# Side-chain requirements for an antibody against a Nif11 domain

The antibody Fv examined here covers a largely helical surface of a Nif11 domain-containing protein from Lentisphaerota. Aromatic and aliphatic side chains from several helices form a hydrophobic patch, bordered by polar and charged residues. All structures and outcomes described are computed predictions, and none has been checked by experiment.

Target sequence: MSKENIVLFYAHLERDPELRRKAMSFREIYEKQEDVIDAFINFAGKLGYEFTFREFMEHMYSQARERE

Starting design: VH: EVQLVESGGGLVQPGGSLRLSCAASGFTSIFYNLHWVRQAPGKGLEWVGLIQELLGITIYDPKFQDRATISADNSKNTAYLQMNSLRAEDTAVYYCARDEYLILDYWGQGTLVTVSS VL: DIQMTQSPSSLSASVGDRVTITCRASRDISNYLNWYQQKPGKAPKVLIYYADKLYEGVPSRFSGSGSGTDYTLTISSLQPEDFATYYCLQVYNAPLTFGQGTKVEIK

Modelled complex:
């Protein structure tokens, strides 16, 4: 798993409108942001793009967590 | 050409509300974070919050969290900041800015909100 | 929250002077520090990112340095267009926080 998979998945979403629309639908389905993120990660994983919740949060705003 | 244009500023009475818009062009906004930053007249810059538009994820400075809402309409490539319970200290120029990889590199021109009786 | 203390708050300088502005973070921010220039009535403009990387199109008289909690913006030879207010911004943790600004004025 790596943050590189997030970048690759974003590139796939940029070129495939149907996948993009599916990814954006999660915000309509789930009320909690954590659940939206979990759905997105699961969807990406089924398409071969594996990354963790922590990796996604770090990528999304790169500043979300202190380095450890 | 990357552009961000804020609108919706103006004069509001204390206790009132406003919705500001940030219209984006020259990039697909859902793949970036969009930030709101404000500046009171003669004062420094203050971060309000952000939205990651693909999933609708928002993060706020806690001091605004109870009365600010950041949202987006992806069909219009536009983000919004809703501010409620406005006070005189909320008088500021409000900017939106794009974030790619830790850099707020493109900023709009700002829109002035004046909260005064 | 990470507090950014910028110094000096203002300075007066002449064209051609070397100008140094510092920011101190309340904790280690691992070079996640940007520098911005703002002229009256205009939006901020990025100069330096990741502590020491010059943004494209920014003149080479601007440079950044530092690490950990202590960071510096240097203008090697001040030009007339450099009279402005300068801000640091930490991008290490939300909420993002700016220094209070340094106004560089003509002497």
């Amino acid at each position: 798993m790596s943050k590189e998979n997030i970048v690759l998945f974003y590139a796939h979403l940029e070129r495939d409108p149907e996948l993009r629309r599916k990814a954006m639908s999660f915000r309509e389905i789930y009320e909690k942001q954590e659940d939206v993120i979990d759905a997105f990660i699961n969807f990406a994983g089924k398409l071969g793009y594996e990354f963790t919740f922590r990796e996604f949060m770090e990528h999304m705003y790169s500043q979300a967590r202190e380095r450890e | 050409e990357v552009q961000l244009v804020e609108s919706g500023g103006g004069l509001v009475q204390p206790g009132g509300s406003l919705r500001l818009s940030c219209a984006a062009s020259g990039f697909t906004s859902i793949f970036y974070n969009l930030h709101w930053v404000r500046q009171a007249p003669g004062k420094g810059l203050e971060w309000v919050g952000l939205i990651q538009e693909l999933l609708g994820i928002t993060i706020y400075d806690p001091k605004f969290q109870d009365r600010a809402t950041i949202s987006a309409d992806n069909s219009k490539n536009t983000a919004y900041l809703q501010m409620n319970s406005l006070r005189a200290e909320d008088t500021a120029v409000y900017y939106c800015a794009r974030d790619e990889y830790l850099i707020l590199d493109y900023w709009g021109q700002g829109t002035l909100v004046t909260v005064s009786s | 929250d990470i507090q950014m203390t910028q110094s000096p708050s203002s300075l007066s300088a002449s064209v051609g002077d070397r100008v140094t502005i510092t920011c101190r973070a309340s904790r280690d921010i691992s070079n996640y520090l940007n520098w911005y220039q703002q002229k009256p009535g205009k939006a901020p403009k990025v100069l330096i990112y990741y502590a020491d990387k010059l943004y494209e199109g920014v003149p080479s008289r601007f440079s950044g340095s530092g690490s950990g909690t202590d960071y510096t913006l240097t203008i090697s030879s001040l030009q007339p267009e450099d009279f402005a207010t300068y801000y640091c911004l930490q991008v290490y943790n939300a909420p993002l926080t700016f220094g209070q600004g340094t106004k560089v004025e003509i002497k």

Binder residues carry the prefix VH or VL and are numbered sequentially along each chain; residues without a prefix belong to the target. At the start, CDR-H2 lies across Val36, Ile37, Phe40, Phe56 and Met60, CDR-H1 meets the helix bearing Tyr10 and Glu14, and CDR-H3 reaches Ser62. Each design is made from, and compared with, the best so far, called the working design.

## The CDR-H2 tip and the CDR-H3 base

The first design has glutamine in place of both VH Leu54, which rests against Tyr10 and Phe40, and VL Tyr32, which has no stable contact. It is predicted to bind far more loosely than the starting design and is set aside. No reliable pose emerges. A polar amide may suit the aromatic patch poorly, although the two changes cannot be separated.

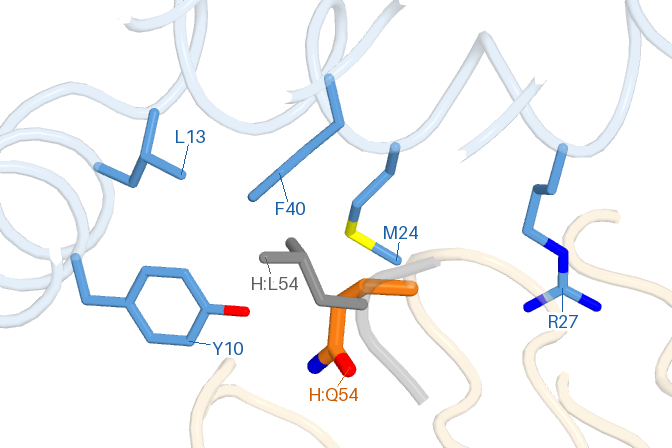
Glutamine (orange) in place of VH Leu54 (gray), with target Tyr10, Leu13, Met24, Arg27 and Phe40 in blue. The close-ups each come from a single predicted structure, whose polar contacts are dashed; the discussion ignores those that don't recur across predictions.

The next design puts methionine in place of VH Ile57, which contacts Gln33, Ile37 and Met60. Predicted engagement of the target wanes sharply, and the binder cannot be placed with confidence. Since both side chains are hydrophobic, the site may depend on the compact, branched shape of isoleucine.

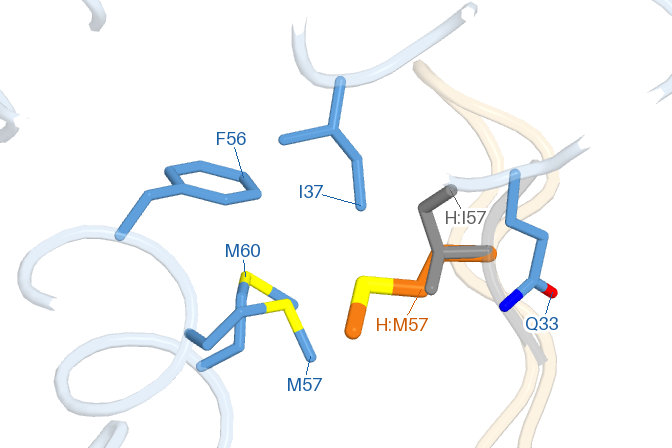
Methionine in place of VH Ile57, near target Gln33, Ile37 and Met60.

In CDR-H3, leucine goes in place of VH Asp99, which has no lasting contact with the target. The result is a computed gain in affinity, and this becomes the working design. The leucine lies against Gln63, and VH Ser29 gains a hydrogen bond to Glu14, while VH Asn74 loses one to Arg27. Exchanging a charge near the interface for nonpolar surface plausibly makes this region easier to bury.

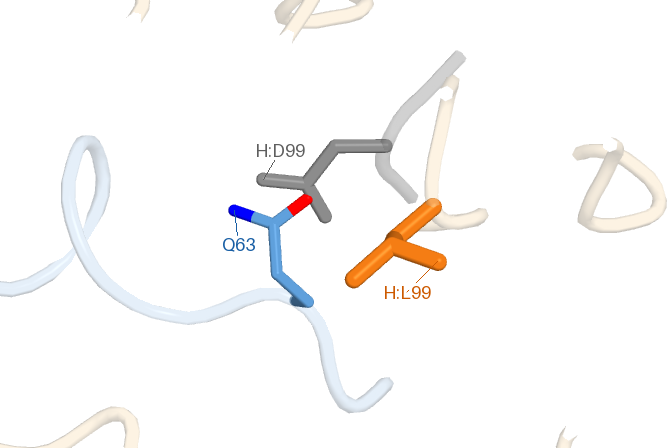
Leucine in place of VH Asp99, beside target Gln63.

## The flanks of CDR-H2

Proline in place of VH Thr58 is combined with arginine in place of VH Ile59. The threonine hydrogen-bonds to Gln33 through both backbone and side chain, and the isoleucine covers Met57, Met60 and Tyr61. Swapped into the working design, the pair is expected to impair binding severely. No dependable pose is found, and either change could be responsible: proline lacks both a backbone NH and a hydroxyl, and arginine brings charge to a nonpolar surface.

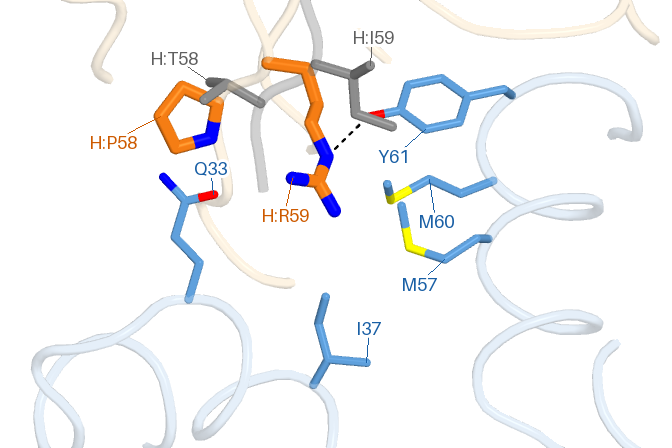
Proline in place of VH Thr58 and arginine in place of VH Ile59, with target Gln33, Met57, Met60 and Tyr61.

Lysine in place of VH Ile59 alters the same contact with Met57, Met60 and Tyr61, this time alone. By the model's account, it is a large loss for binding. The lysine only grazes Gln33, the pose shifts, and the hydrogen bond from VH Gln52 to Tyr10 disappears. Position 59 of VH thus appears to need a hydrophobic side chain.

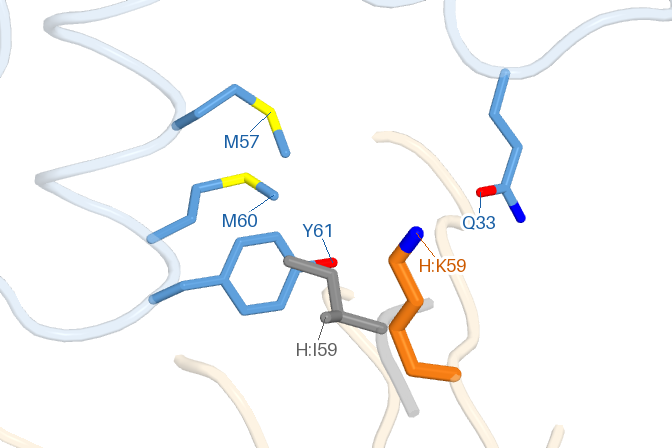
Lysine in place of VH Ile59, with target Gln33, Met57, Met60 and Tyr61.

Another design has histidine in place of VH Leu50, which brushes Met60, and leucine in place of the framework residue VL Tyr49, which leans on Arg65. Set against this pair, the working design is predicted to remain the better binder. The histidine makes similarly little contact, while the new leucine does not hold Arg65. That lost contact, or added polarity beside Met60, may explain the decline.

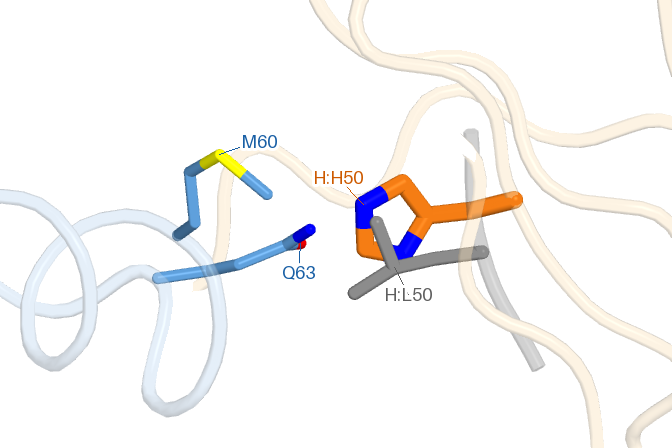
Histidine in place of VH Leu50, near target Met60 and Gln63.

## Around target Tyr10 and Phe40

In CDR-H1, tryptophan goes in place of VH Phe31, which sits against Tyr10 and Glu14. Modelled binding is about on par with the working design, so phenylalanine stays. Tryptophan keeps both contacts and adds a hydrogen bond to Glu14, which may do little more than replace one with water.

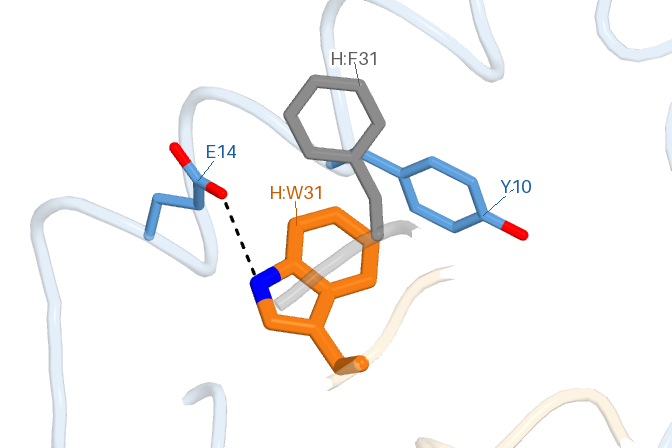
Tryptophan in place of VH Phe31 beside target Tyr10 and Glu14, with the old binder laid onto the new pose.

Valine in place of VH Gln52 comes with glutamine in place of VH Tyr101. The original glutamine hydrogen-bonds to Tyr10 and touches Met60, and the tyrosine contacts Val7. Computed engagement of the target weakens. Valine keeps the Met60 contact but cannot form the hydrogen bond, VH Gln101 finds no steady partner, and VH Leu99 parts from Gln63. Losses at either changed site could contribute.

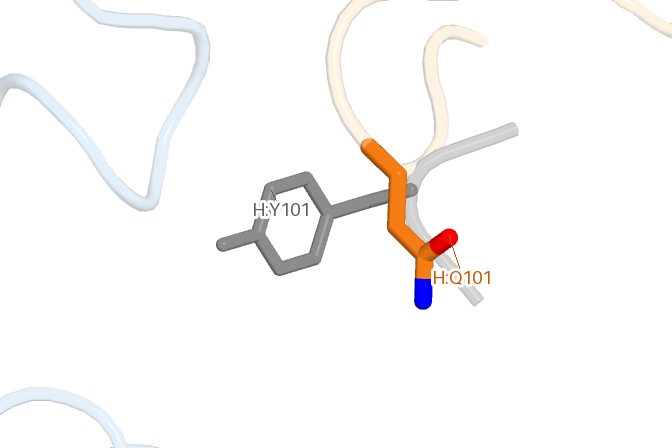
Glutamine in place of VH Tyr101, with the old binder laid onto the new pose and no target residue near enough to draw.

The following design has histidine in place of VH Gln52, the partner of Tyr10 and Met60, and glycine in place of VL Ala94, which contacts Tyr61. Predicted affinity rises, and both changes enter the working design. Histidine preserves the hydrogen bond and the Met60 contact, glycine scarcely reaches Tyr61, and VH Phe31 gains contact with Arg20. A ring may present the polar group more rigidly, but the contacts do not clearly explain the gain.

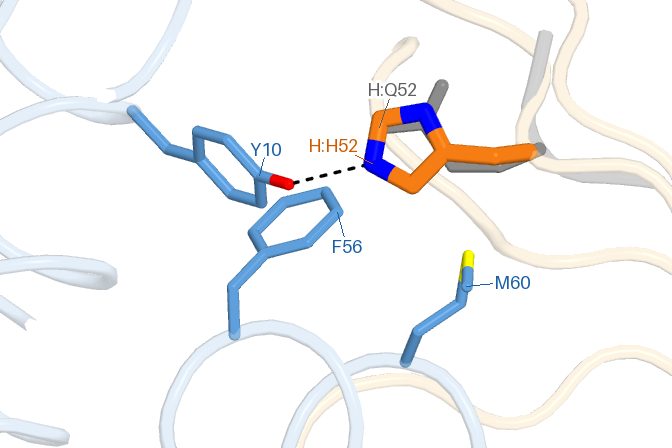
Histidine in place of VH Gln52, with target Tyr10, Phe56 and Met60.

Phenylalanine in place of VH Leu55 is paired with serine in place of VH Gly56. The leucine nestles among Val36, Phe40 and Phe56, whereas the glycine just skims Arg27 and Gln33. Introduced into the working design, these changes greatly impair modelled binding. The ring retains Phe40 but trades Val36 and Phe56 for Ala23 and Met24, suggesting that it does not fit where leucine sat. Serine hydrogen-bonds to Arg27, but the VH Glu53 backbone stops doing so.

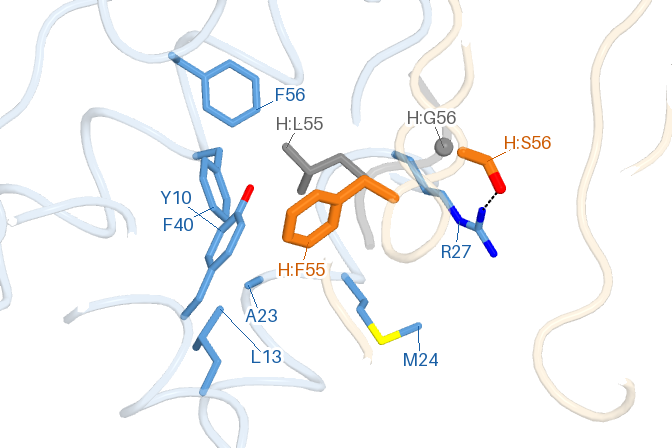
Phenylalanine in place of VH Leu55 and serine in place of VH Gly56, with target Ala23, Met24, Arg27, Phe40 and Phe56.

Next come isoleucine in place of VH Phe31, now touching Tyr10, Leu13, Glu14 and Arg20, and tyrosine in place of VH Asn33, which hydrogen-bonds to the Met60 backbone. The prediction reads as a gain for binding, and both are carried forward. Isoleucine keeps all of those contacts except Arg20 and bonds to Glu14 through its backbone. Tyrosine lies against Tyr10, His59, Met60 and Gln63, with hydrogen bonds to Tyr10 and His59. This bridge between helices is a plausible source of the gain, though neither change is isolated.

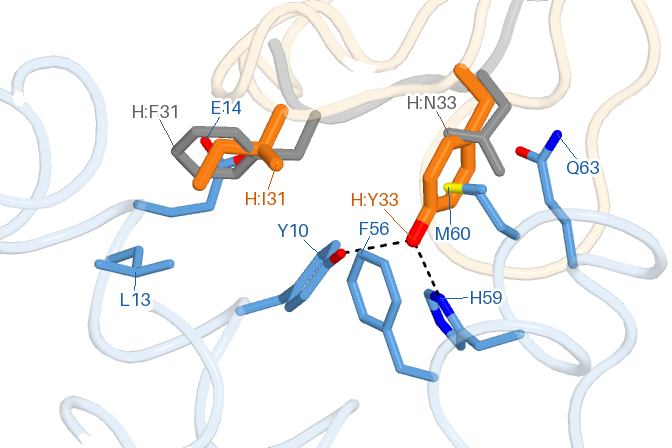
Isoleucine in place of VH Phe31 and tyrosine in place of VH Asn33, with target Tyr10, Glu14, His59, Met60 and Gln63.

Valine in place of VH Ile31, the neighbour of Tyr10, Leu13 and Glu14, accompanies phenylalanine in place of VH Leu55, which now contacts Ala23, Val36, Phe40 and Phe56. Were these adopted, the result would be a far poorer predicted binder than the working design. Valine retains only Tyr10, and phenylalanine again misses Val36 and Phe56, which supports the inference of a shape mismatch.

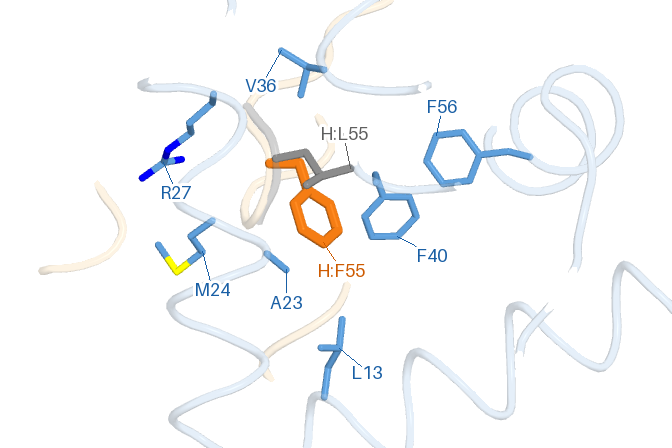
Phenylalanine in place of VH Leu55, with target Ala23, Val36, Phe40 and Phe56.

## The target's C-terminal segment

Tyrosine in place of VH Leu55, in that same hydrophobic pocket, is combined with aspartate in place of VH Leu99, by now only lightly touching Ser62 and Gln63. This design is expected to bind much more loosely, and it yields no trustworthy pose. It reverses an earlier favourable change and again offers the pocket an aromatic ring, so both changes may count against it.

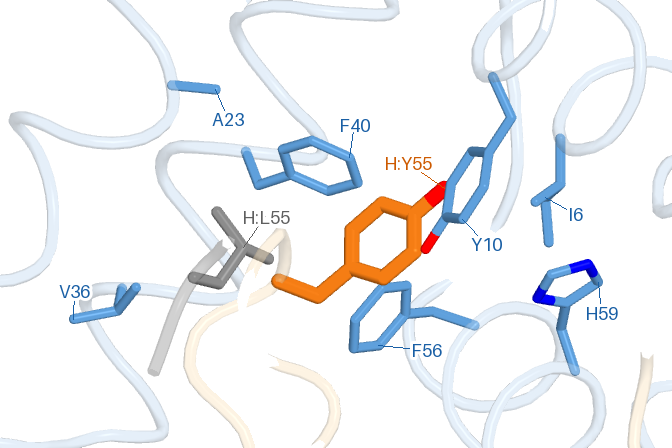
Tyrosine in place of VH Leu55, laid onto the earlier design's pose, with target Ala23, Val36, Phe40 and Phe56.

A further design has tyrosine in place of VH Leu102, in marginal contact with Gln63 and Arg65, and asparagine in place of VL Val91, which rests on Ser62. Predicted engagement intensifies, and the pair joins the working design. VH Tyr102 contacts Ala64, forms a backbone-to-backbone hydrogen bond with Ser62, and bonds to the Arg65 backbone. VL Asn91 keeps Ser62 and bonds to the Tyr61 backbone, while VL Tyr32 gains a hydrogen bond to Glu58. Together the changes probably satisfy backbone groups left exposed where the target's helix ends.

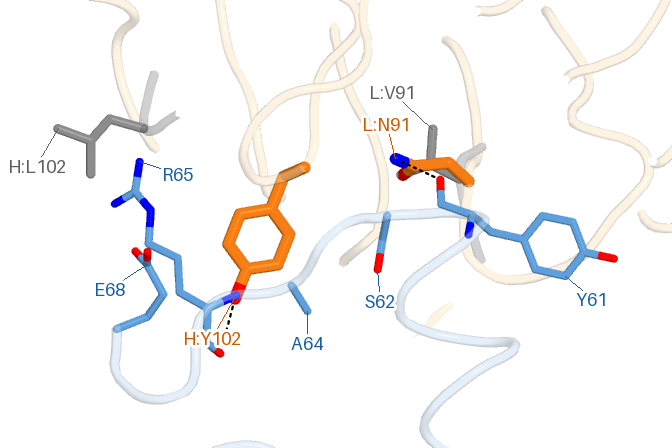
Tyrosine in place of VH Leu102 and asparagine in place of VL Val91 near target Tyr61, Ser62, Ala64 and Arg65, with the old binder laid onto the new pose.

## CDR-H1 and the CDR-H2 tip

Tryptophan in place of VH Tyr33, the bridge between Tyr10 and His59, comes with alanine in place of VH Leu54, which now covers Leu13, Arg20, Ala23 and Met24. The computed result is a loss in affinity. Tryptophan keeps the tyrosine's packing partners without its hydrogen bonds, and alanine makes only glancing contacts. Both the missing hydroxyl and the reduced nonpolar surface may matter.

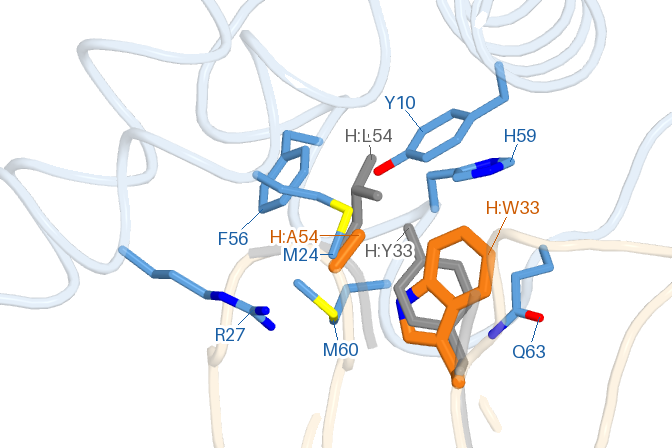
Tryptophan in place of VH Tyr33 and alanine in place of VH Leu54, with target Tyr10, Met24, Arg27, His59 and Met60.

Leucine in place of VH Tyr33 alters the same bridge, alongside methionine in place of VH Leu55, which touches Ala23, Val36, Phe40 and Phe56. Placed in the working design, the pair is predicted to impair binding. VH Leu33 reaches only Met60, and neighbouring VH Tyr32 loses its hold on Tyr10 and Glu14. Methionine stays in the pocket, exchanging Ala23 for Ile37, so the contacts point tentatively to CDR-H1.

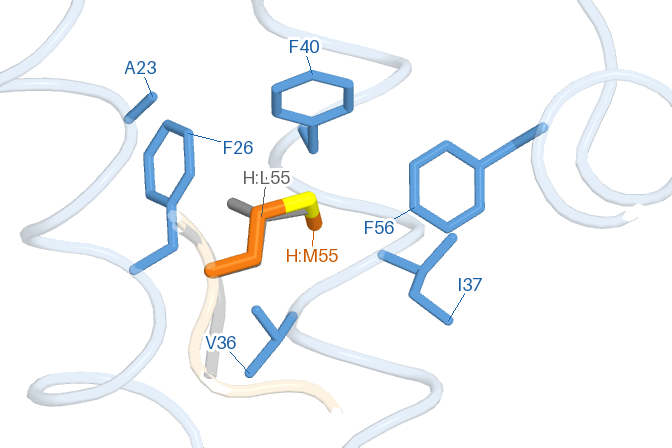
Methionine in place of VH Leu55, with target Ala23, Val36, Ile37, Phe40 and Phe56.

Serine in place of VH Thr28, which hardly meets Glu14, is joined by glycine in place of VH Leu55, the occupant of the Phe40 pocket. On the model's evidence, this is a large loss for binding. Glycine loses Val36 and Phe56 and only skirts Phe40, serine has no stable contact, and VH Ile30 and VH Tyr32 lose hydrogen bonds to Glu14. A vacated pocket is the likeliest explanation, although serine may contribute.

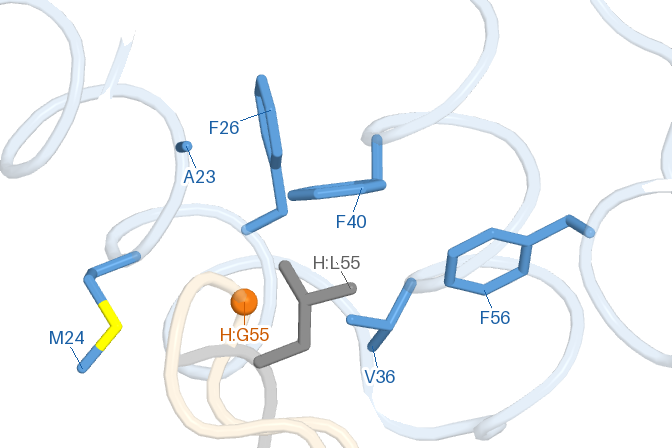
Glycine in place of VH Leu55, with target Ala23, Met24, Val36, Phe40 and Phe56.

## The interface as a whole

The best design is the one that introduces VH Tyr102 and VL Asn91. It also carries VH Ile31, VH Tyr33, VH His52, VH Leu99 and VL Gly94. Its interface is confidently modelled, and it is predicted to bind far better than the starting design.

Final design: VH: EVQLVESGGGLVQPGGSLRLSCAASGFTSIIYYLHWVRQAPGKGLEWVGLIHELLGITIYDPKFQDRATISADNSKNTAYLQMNSLRAEDTAVYYCARLEYYILDYWGQGTLVTVSS VL: DIQMTQSPSSLSASVGDRVTITCRASRDISNYLNWYQQKPGKAPKVLIYYADKLYEGVPSRFSGSGSGTDYTLTISSLQPEDFATYYCLQNYNGPLTFGQGTKVEIK

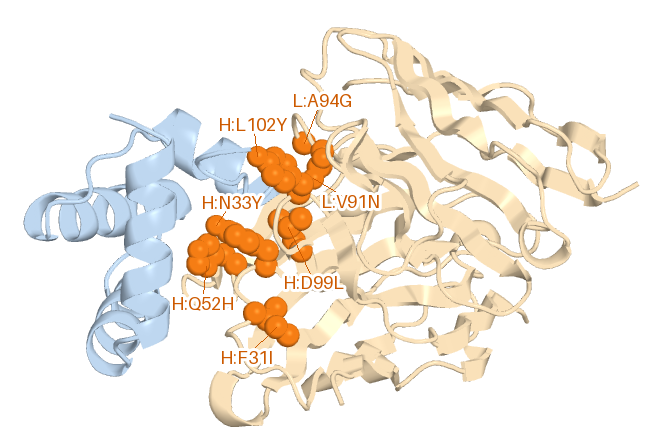
The final complex, with the target pale blue, the binder pale orange and side chains that differ from the start as orange spheres.

The predictions favor an aliphatic centre in CDR-H2: VH Leu54 against Leu13 and Met24, VH Leu55 among Val36, Phe40 and Phe56, VH Ile57 against Ile37 and Met60, and VH Ile59 over Met60 and Tyr61. Nearby, they prefer leucine to aspartate at VH 99, beside Gln63.

Around this centre they favor side chains that both pack and hydrogen-bond, although the evidence comes from paired changes. VH Tyr33 and VH His52 converge on Tyr10, and VH Tyr102 and VL Asn91 engage the backbone between Tyr61 and Arg65. An added hydrogen bond alone, as with tryptophan at VH 31, need not improve predicted binding.

The clearest changes to avoid are positive charge at VH 59 and methionine at VH 57. Paired changes also argue against aromatic rings or glycine at VH 55, small or polar residues at VH 54, and side chains at VH 33 or VH 52 that give up the hydrogen bond to Tyr10.